The target, large ribosomal subunit protein uL18: MNKLSSNSGRIQRKRRVRAKISGTASRPRLAVFKSLKSIYAQVIDDTIGKTLASAKLSDLKKASNTVDGAKQVGKLIAEKCIALKIVSVTYDRAGYRYHGKVKALAEGAREGGLQF

The starting design, an 85-residue minibinder: MLSLKRLKELRRDINENGTLQEMKALLRLLYYRVKERAKEKPPEKARRYEERAEKAKEEGEKTEDPEIIKRALRRLMKILEEVAQ

The site on uL18 included a helical stretch carrying Lys75, Leu76, Glu79, Ile82 and Ala83, the loop residues Lys85 and Val87, and a neighbouring segment from Arg110 to Gln115. The binder met this mix of charged and nonpolar groups with its N-terminal loop, helix 1 and especially helix 2. All structures and outcomes here were computed, from predicted complexes judged at their interface, and none was measured. Each variant was built on and compared with the best design so far, called the parent.

The first variant combined p.Met1Asp, p.Ala25Asn and p.Tyr32Arg, and it ranked far lower than the starting design. In the parent, binder Met1 lay against target Leu76 and Glu79, Ala25 fitted against target Ile82, Val87 and Gly113, and Tyr32 touched target Lys75 and hydrogen-bonded to Glu111. Every replacement was more polar, which may have suited those close contacts poorly. The variant could not be placed reliably on the target, and no single mutation could be blamed.

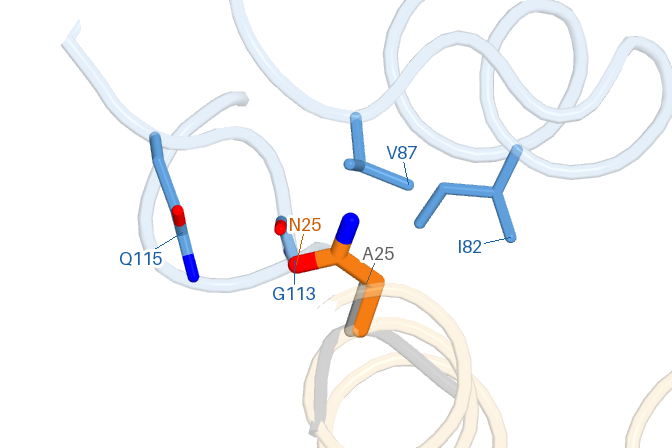
Binder p.Ala25Asn laid onto the parent's pose, with the old side chain gray, the new one orange, and target Ile82, Val87, Gly113 and Gln115 blue. In every panel, a dashed line is a polar contact in that particular model; the text goes by what most predictions agree on, which may be fewer bonds.

On its own, p.Asp13Pro was predicted to diminish binding sharply. Binder Asp13, in helix 1, had formed a salt bridge with target Lys85. Proline has neither the charge for that pairing nor the backbone NH that a helix uses for hydrogen bonding. Either loss could have mattered, and no dependable complex emerged to distinguish them.

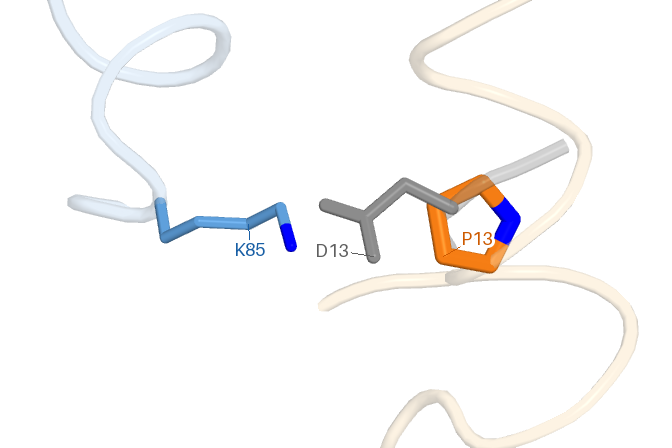
Binder p.Asp13Pro beside target Lys85.

With p.Met1Asp, p.Leu29Ser and p.Tyr32Arg, predicted binding was much weaker. Binder Leu29, in helix 2, had rested against target Glu79 and Ile82, and a small, polar serine would be expected to cover less of that surface. The binding geometry was uncertain, however, and the other two mutations were shared with the first variant, so serine's own effect remained unknown.

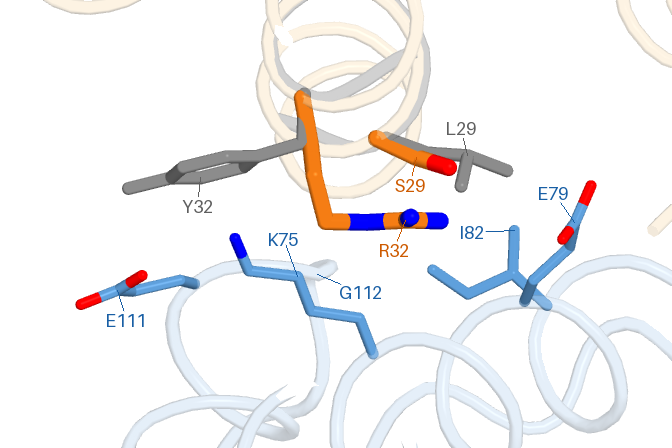
Binder p.Tyr32Arg and p.Leu29Ser laid onto the parent's pose, with target Lys75, Glu79, Ile82, Glu111 and Gly112.

A variant carrying p.Gln21Glu, p.Leu29Val and p.Glu54Lys ranked far lower. Binder Gln21 had touched target Val87 and hydrogen-bonded to Gln115. Glutamate keeps glutamine's shape but adds a charge and loses the amide donor. Valine at binder position 29 is shorter than leucine and less comfortable in a helix, while Glu54, in helix 3, had made no lasting target contact. Without a trustworthy model of the new complex, these remained possible causes only.

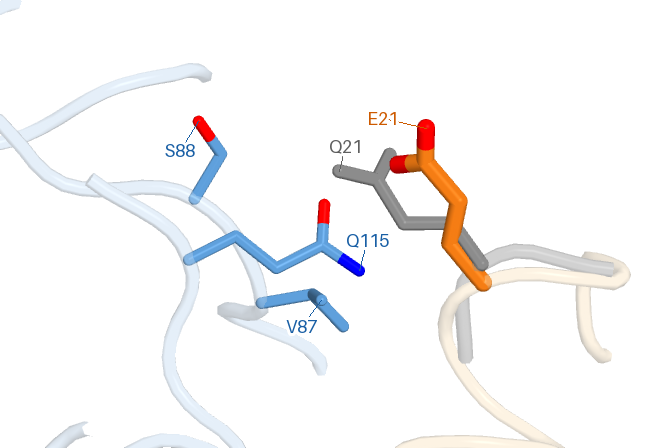
Binder p.Gln21Glu near target Val87, Ser88 and Gln115.

Tested alone, p.Tyr32Arg was predicted to be very harmful. Arginine might look like a partner for target Glu111, but it would also bring a positive charge near target Lys75 and remove the ring that had lain against both. No reliable binding arrangement was found. This mutation was therefore enough for a large drop, which meant the earlier variants containing it said little about their other mutations.

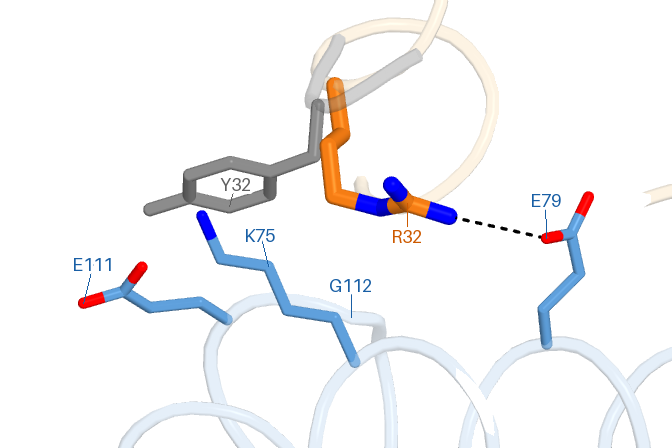
Binder p.Tyr32Arg among target Lys75, Glu79, Glu111 and Gly112.

The pair p.Arg28His and p.Leu29Tyr ranked lower. Binder Arg28 had hydrogen-bonded to the backbone of target Arg110, whereas the shorter histidine only grazed that region. Binder Tyr29 gained a hydrogen bond to target Glu79 and touched Gly112 in place of Ile82. Although binder Met1 also gained a backbone hydrogen bond to Glu79, Arg33 lost its salt bridge to that residue, and Leu10 and Ala25 lost some nonpolar contact. The new bonds apparently did not repay those losses.

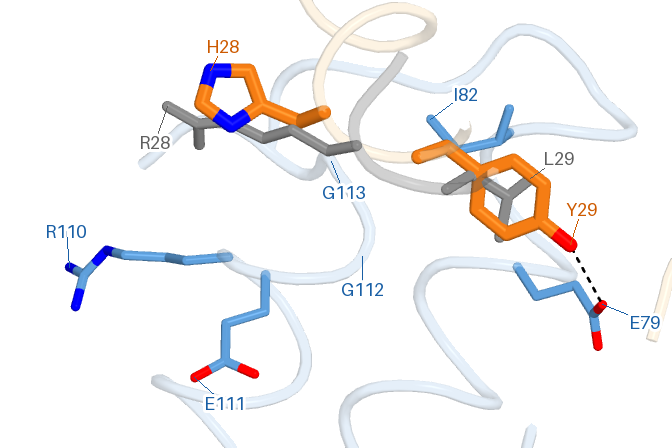
Binder p.Leu29Tyr and p.Arg28His with target Glu79, Ile82 and Arg110 through Gly113.

Together, p.Leu2Val, p.Lys8Phe and p.Glu50Arg were predicted to diminish binding. Binder Val2 kept leucine's backbone hydrogen bond to target Glu79 and its contacts with Glu79 and Ala83. Binder positions 8 and 50, in helices 1 and 3, had no persistent contact with the target before or after. The contacts did not explain this result.

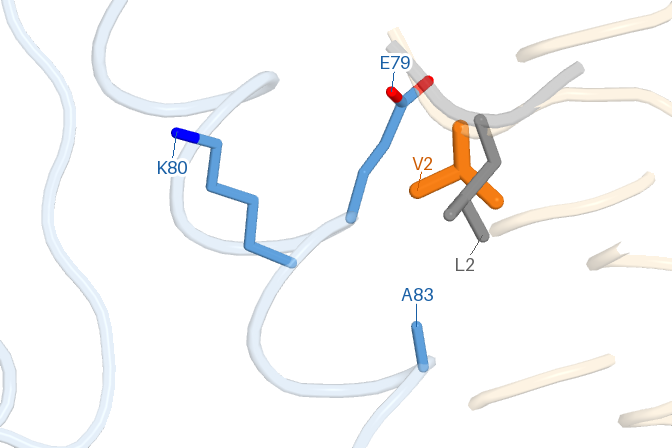
Binder p.Leu2Val beside target Glu79, Lys80 and Ala83.

Next came p.Glu22Val and p.Arg28Lys, both in helix 2, and the variant ranked far higher. Binder Val22 touched target Lys85 and Val87 as glutamate had, but a nonpolar side chain plausibly suited Val87 and the hydrocarbon stem of Lys85 better. Binder Lys28 stayed against target Gly113 without arginine's hydrogen bond to the Arg110 backbone. Elsewhere, binder Gln21 gained a hydrogen bond to target Ser88 while losing its packing against Gln115, Met1 reached target Lys75, and Leu2 left target Ala83. Neither mutation was tested alone, and both were carried into the new parent.

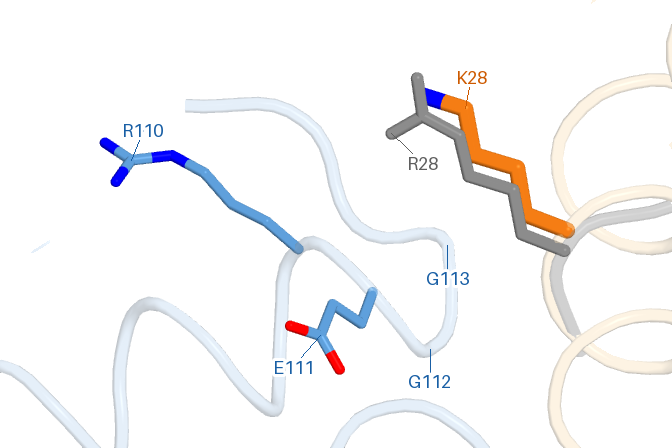
Binder p.Arg28Lys with target Arg110, Glu111, Gly112 and Gly113.

On that background, p.Met1Gly, p.Val22Ala and p.Arg71Lys made predicted binding much weaker. Binder Gly1 had no side chain to lay against target Lys75 and Glu79, and Ala22 only brushed target Val87. The bond from binder Gln21 to target Ser88 also disappeared. Since position 71, in helix 4, made no regular target contact, trimming the two interface side chains was the likelier cause.

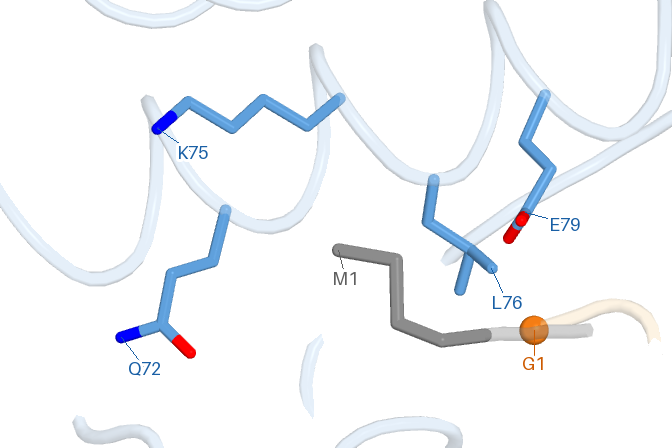
Binder p.Met1Gly near target Gln72, Lys75, Leu76 and Glu79.

The single mutation p.Ile14Ser was predicted to be harmful. Binder Ile14, in helix 1, had only skimmed target Ile82 and Lys85, and serine made no lasting contact. Yet binder Met1 lost target Lys75, and Gln21 lost its bond to target Ser88. Such distant effects suggested that isoleucine helped hold the binder's helices in position.

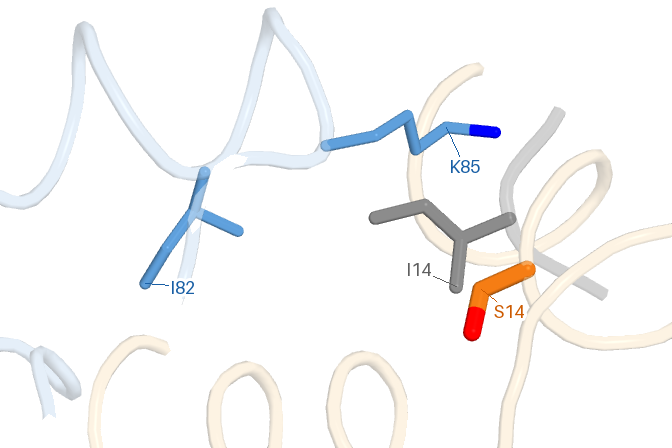
Binder p.Ile14Ser with target Ile82 and Lys85.

Combining p.Leu2Val with p.Leu29Val gave a variant that ranked far lower. Binder Val2 touched target Glu79 but lacked the backbone hydrogen bond, while Val29 still met target Glu79 and Ile82. Target Lys75 lost both its contact with binder Met1 and its salt bridge with binder Glu36, and the bond to target Ser88 went too. Shorter, beta-branched side chains may have shifted how the binder sat, though their separate effects were unresolved.

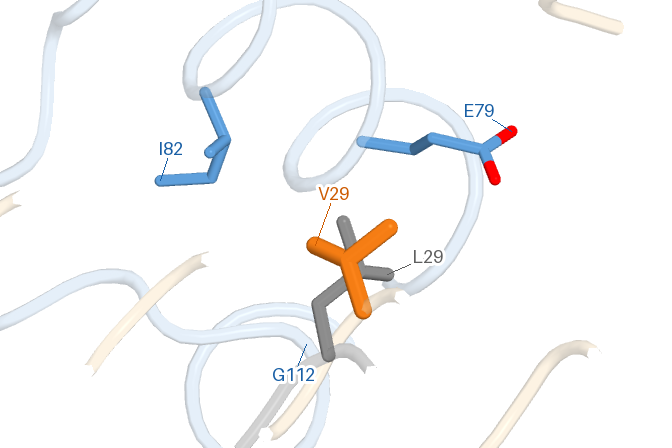
Binder p.Leu29Val with target Glu79, Ile82 and Gly112.

In helix 2, p.Glu36Asp was predicted to boost binding. Binder Asp36 kept the salt bridge with target Lys75 using a side chain one methylene shorter. Binder Lys28 gained a hydrogen bond to the target Arg110 backbone, Met1 reached target Gln72, and Tyr32 leaned on target Glu111 instead of Lys75, while Ala25 lost target Ile82. A shorter, less flexible link may have seated the helix more favorably. This variant became the parent.

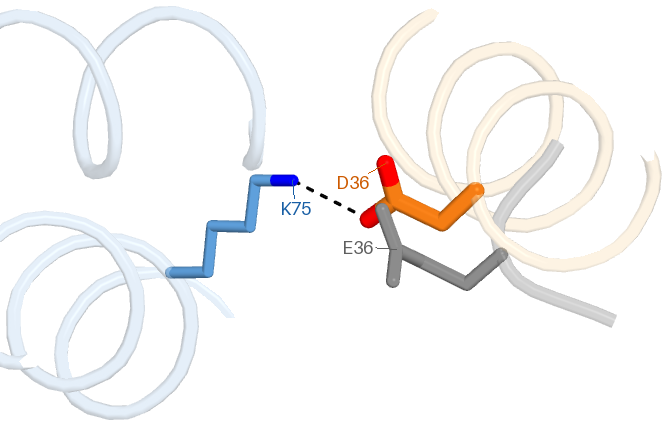
Binder p.Glu36Asp beside target Lys75.

The variant with p.Leu2Arg, p.Arg6Glu and p.Leu29Met ranked higher. Binder Arg2 retained the backbone hydrogen bond to target Glu79 and added a salt bridge to it. Flexible, unbranched Met29 stayed against target Glu79 and Gly112 but gave up Ile82, and binder Met1 lost target Gln72 and Glu79. Position 6, in helix 1, had no stable target contact in either form. The added charge pair was a plausible contributor, though it was not isolated, and all three mutations passed into the parent.

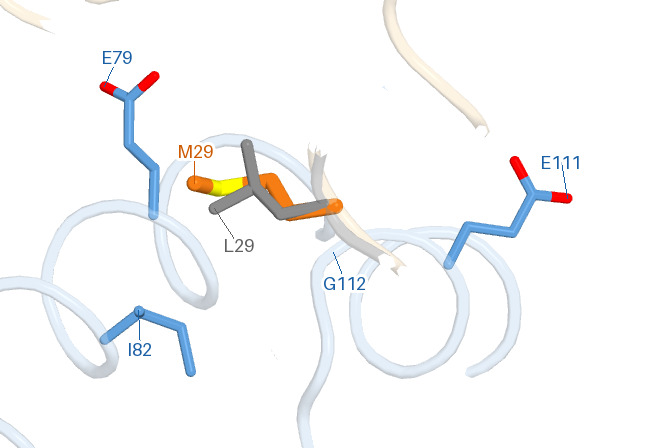
Binder p.Leu29Met among target Glu79, Ile82, Glu111 and Gly112.

After p.Tyr32Lys, predicted binding was far weaker. The parent's Tyr32 had rested on target Glu111, and the lysine variant had no well-defined placement. As with arginine earlier, a positive charge did not substitute for tyrosine, suggesting that the ring's broad surface mattered more than a possible salt bridge.

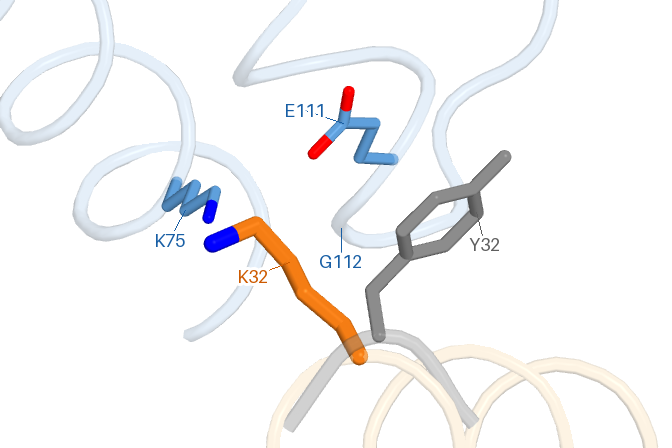
Binder p.Tyr32Lys laid onto the parent's pose, with target Lys75, Glu111 and Gly112.

The helix 1 mutation p.Leu10Tyr was predicted to be very harmful. Binder Tyr10 still touched target Ala83, as leucine had, but Met1 lost target Leu76 and Gln21 lost its hydrogen bond to target Ser88. The larger ring may have nudged the binder out of position, since the local contact alone did not account for so large a drop.

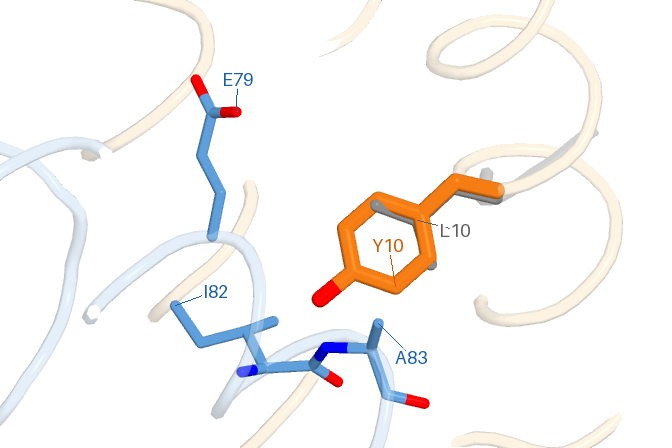
Binder p.Leu10Tyr near target Glu79, Ile82 and Ala83.

Another variant joined p.Gln21Trp to the reversions p.Lys28Arg and p.Met29Leu, and it ranked lower. Binder Gln21 had hydrogen-bonded to target Ser88 and Gln115, whereas tryptophan made only glancing contact with Val87 and Gln115. Binder Arg28 kept the bond to the target Arg110 backbone, Leu29 traded target Gly112 for Ile82, and Met1 picked up target Leu60. Losing glutamine's polar contacts seemed the simplest explanation, although the reversions could have contributed.

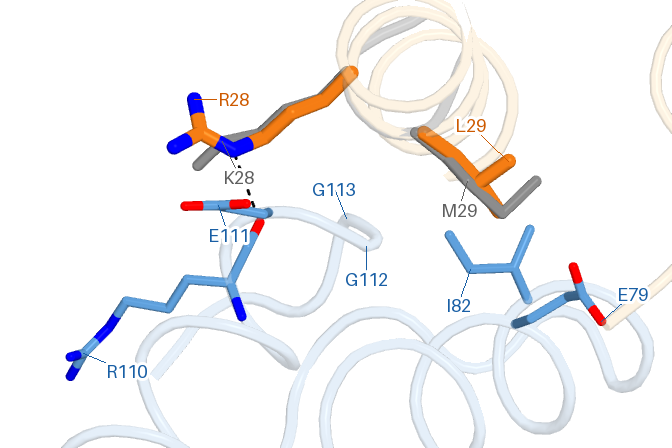
Binder p.Lys28Arg and p.Met29Leu with target Glu79, Ile82 and Arg110 through Gly113.

Pairing p.Asp13Glu with p.Arg33Phe was predicted to diminish binding greatly. In the parent, binder Asp13 and Arg33 formed salt bridges with target Lys85 and Glu79, respectively. Glutamate preserved the charge with a longer reach, while phenylalanine could not pair with a carboxylate in that way. The change at position 33 was chemically the more suspect, but the modelled complex was too uncertain to settle it.

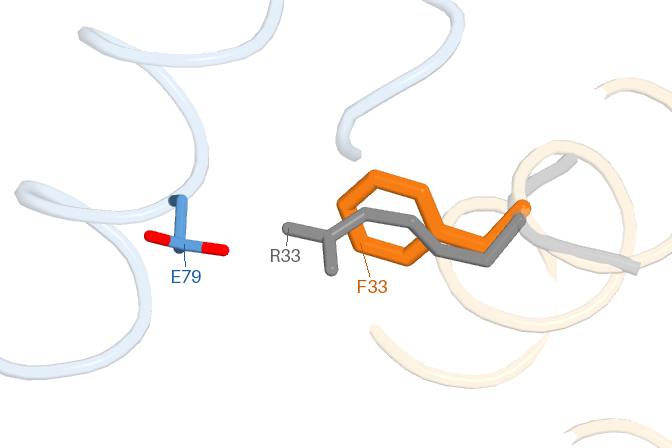
Binder p.Arg33Phe laid onto the parent's pose beside target Glu79.

The best design overall carried p.Leu2Arg, p.Arg6Glu, p.Glu22Val, p.Arg28Lys, p.Leu29Met and p.Glu36Asp. It ranked far higher than the starting design, and its interface was predicted with confidence.

Its sequence: MRSLKELKELRRDINENGTLQVMKALLKMLYYRVKDRAKEKPPEKARRYEERAEKAKEEGEKTEDPEIIKRALRRLMKILEEVAQ

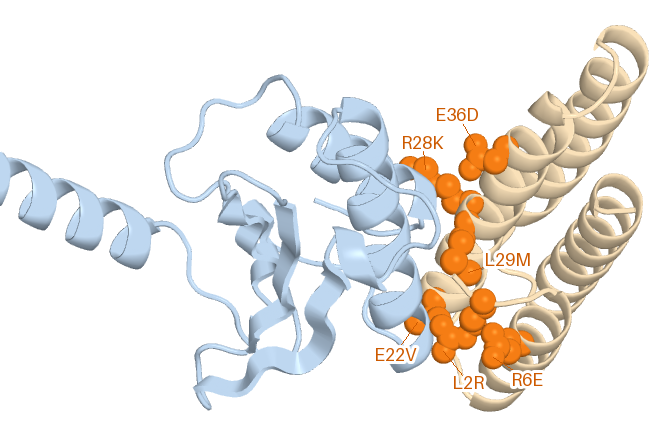
The whole final complex, with the target pale blue, the binder pale orange and the side chains that differ from the start shown as orange spheres.

For this face of uL18, the predictions favored a binder that matched the exposed charges: aspartates at positions 13 and 36 for target Lys85 and Lys75, and arginines at 2 and 33 for target Glu79. Helix 2 carried most of the interface. The favored design had glutamine at 21 to hydrogen-bond with target Ser88 and Gln115, nonpolar valine at 22 and small alanine at 25 against target Val87, and a long donor at 28 to reach the target Arg110 backbone. It also had a long nonpolar side chain at 29 and tyrosine at 32 against target Glu111, with support from binder Met1, Leu10 and Ile14.

The clearest things to avoid, each predicted from single mutations, were arginine or lysine at binder position 32, proline at 13, tyrosine at 10 and serine at 14. Combined mutations argued more tentatively against trimming positions 1 and 22, placing valine at 2 or 29, and replacing binder Gln21 or Arg33.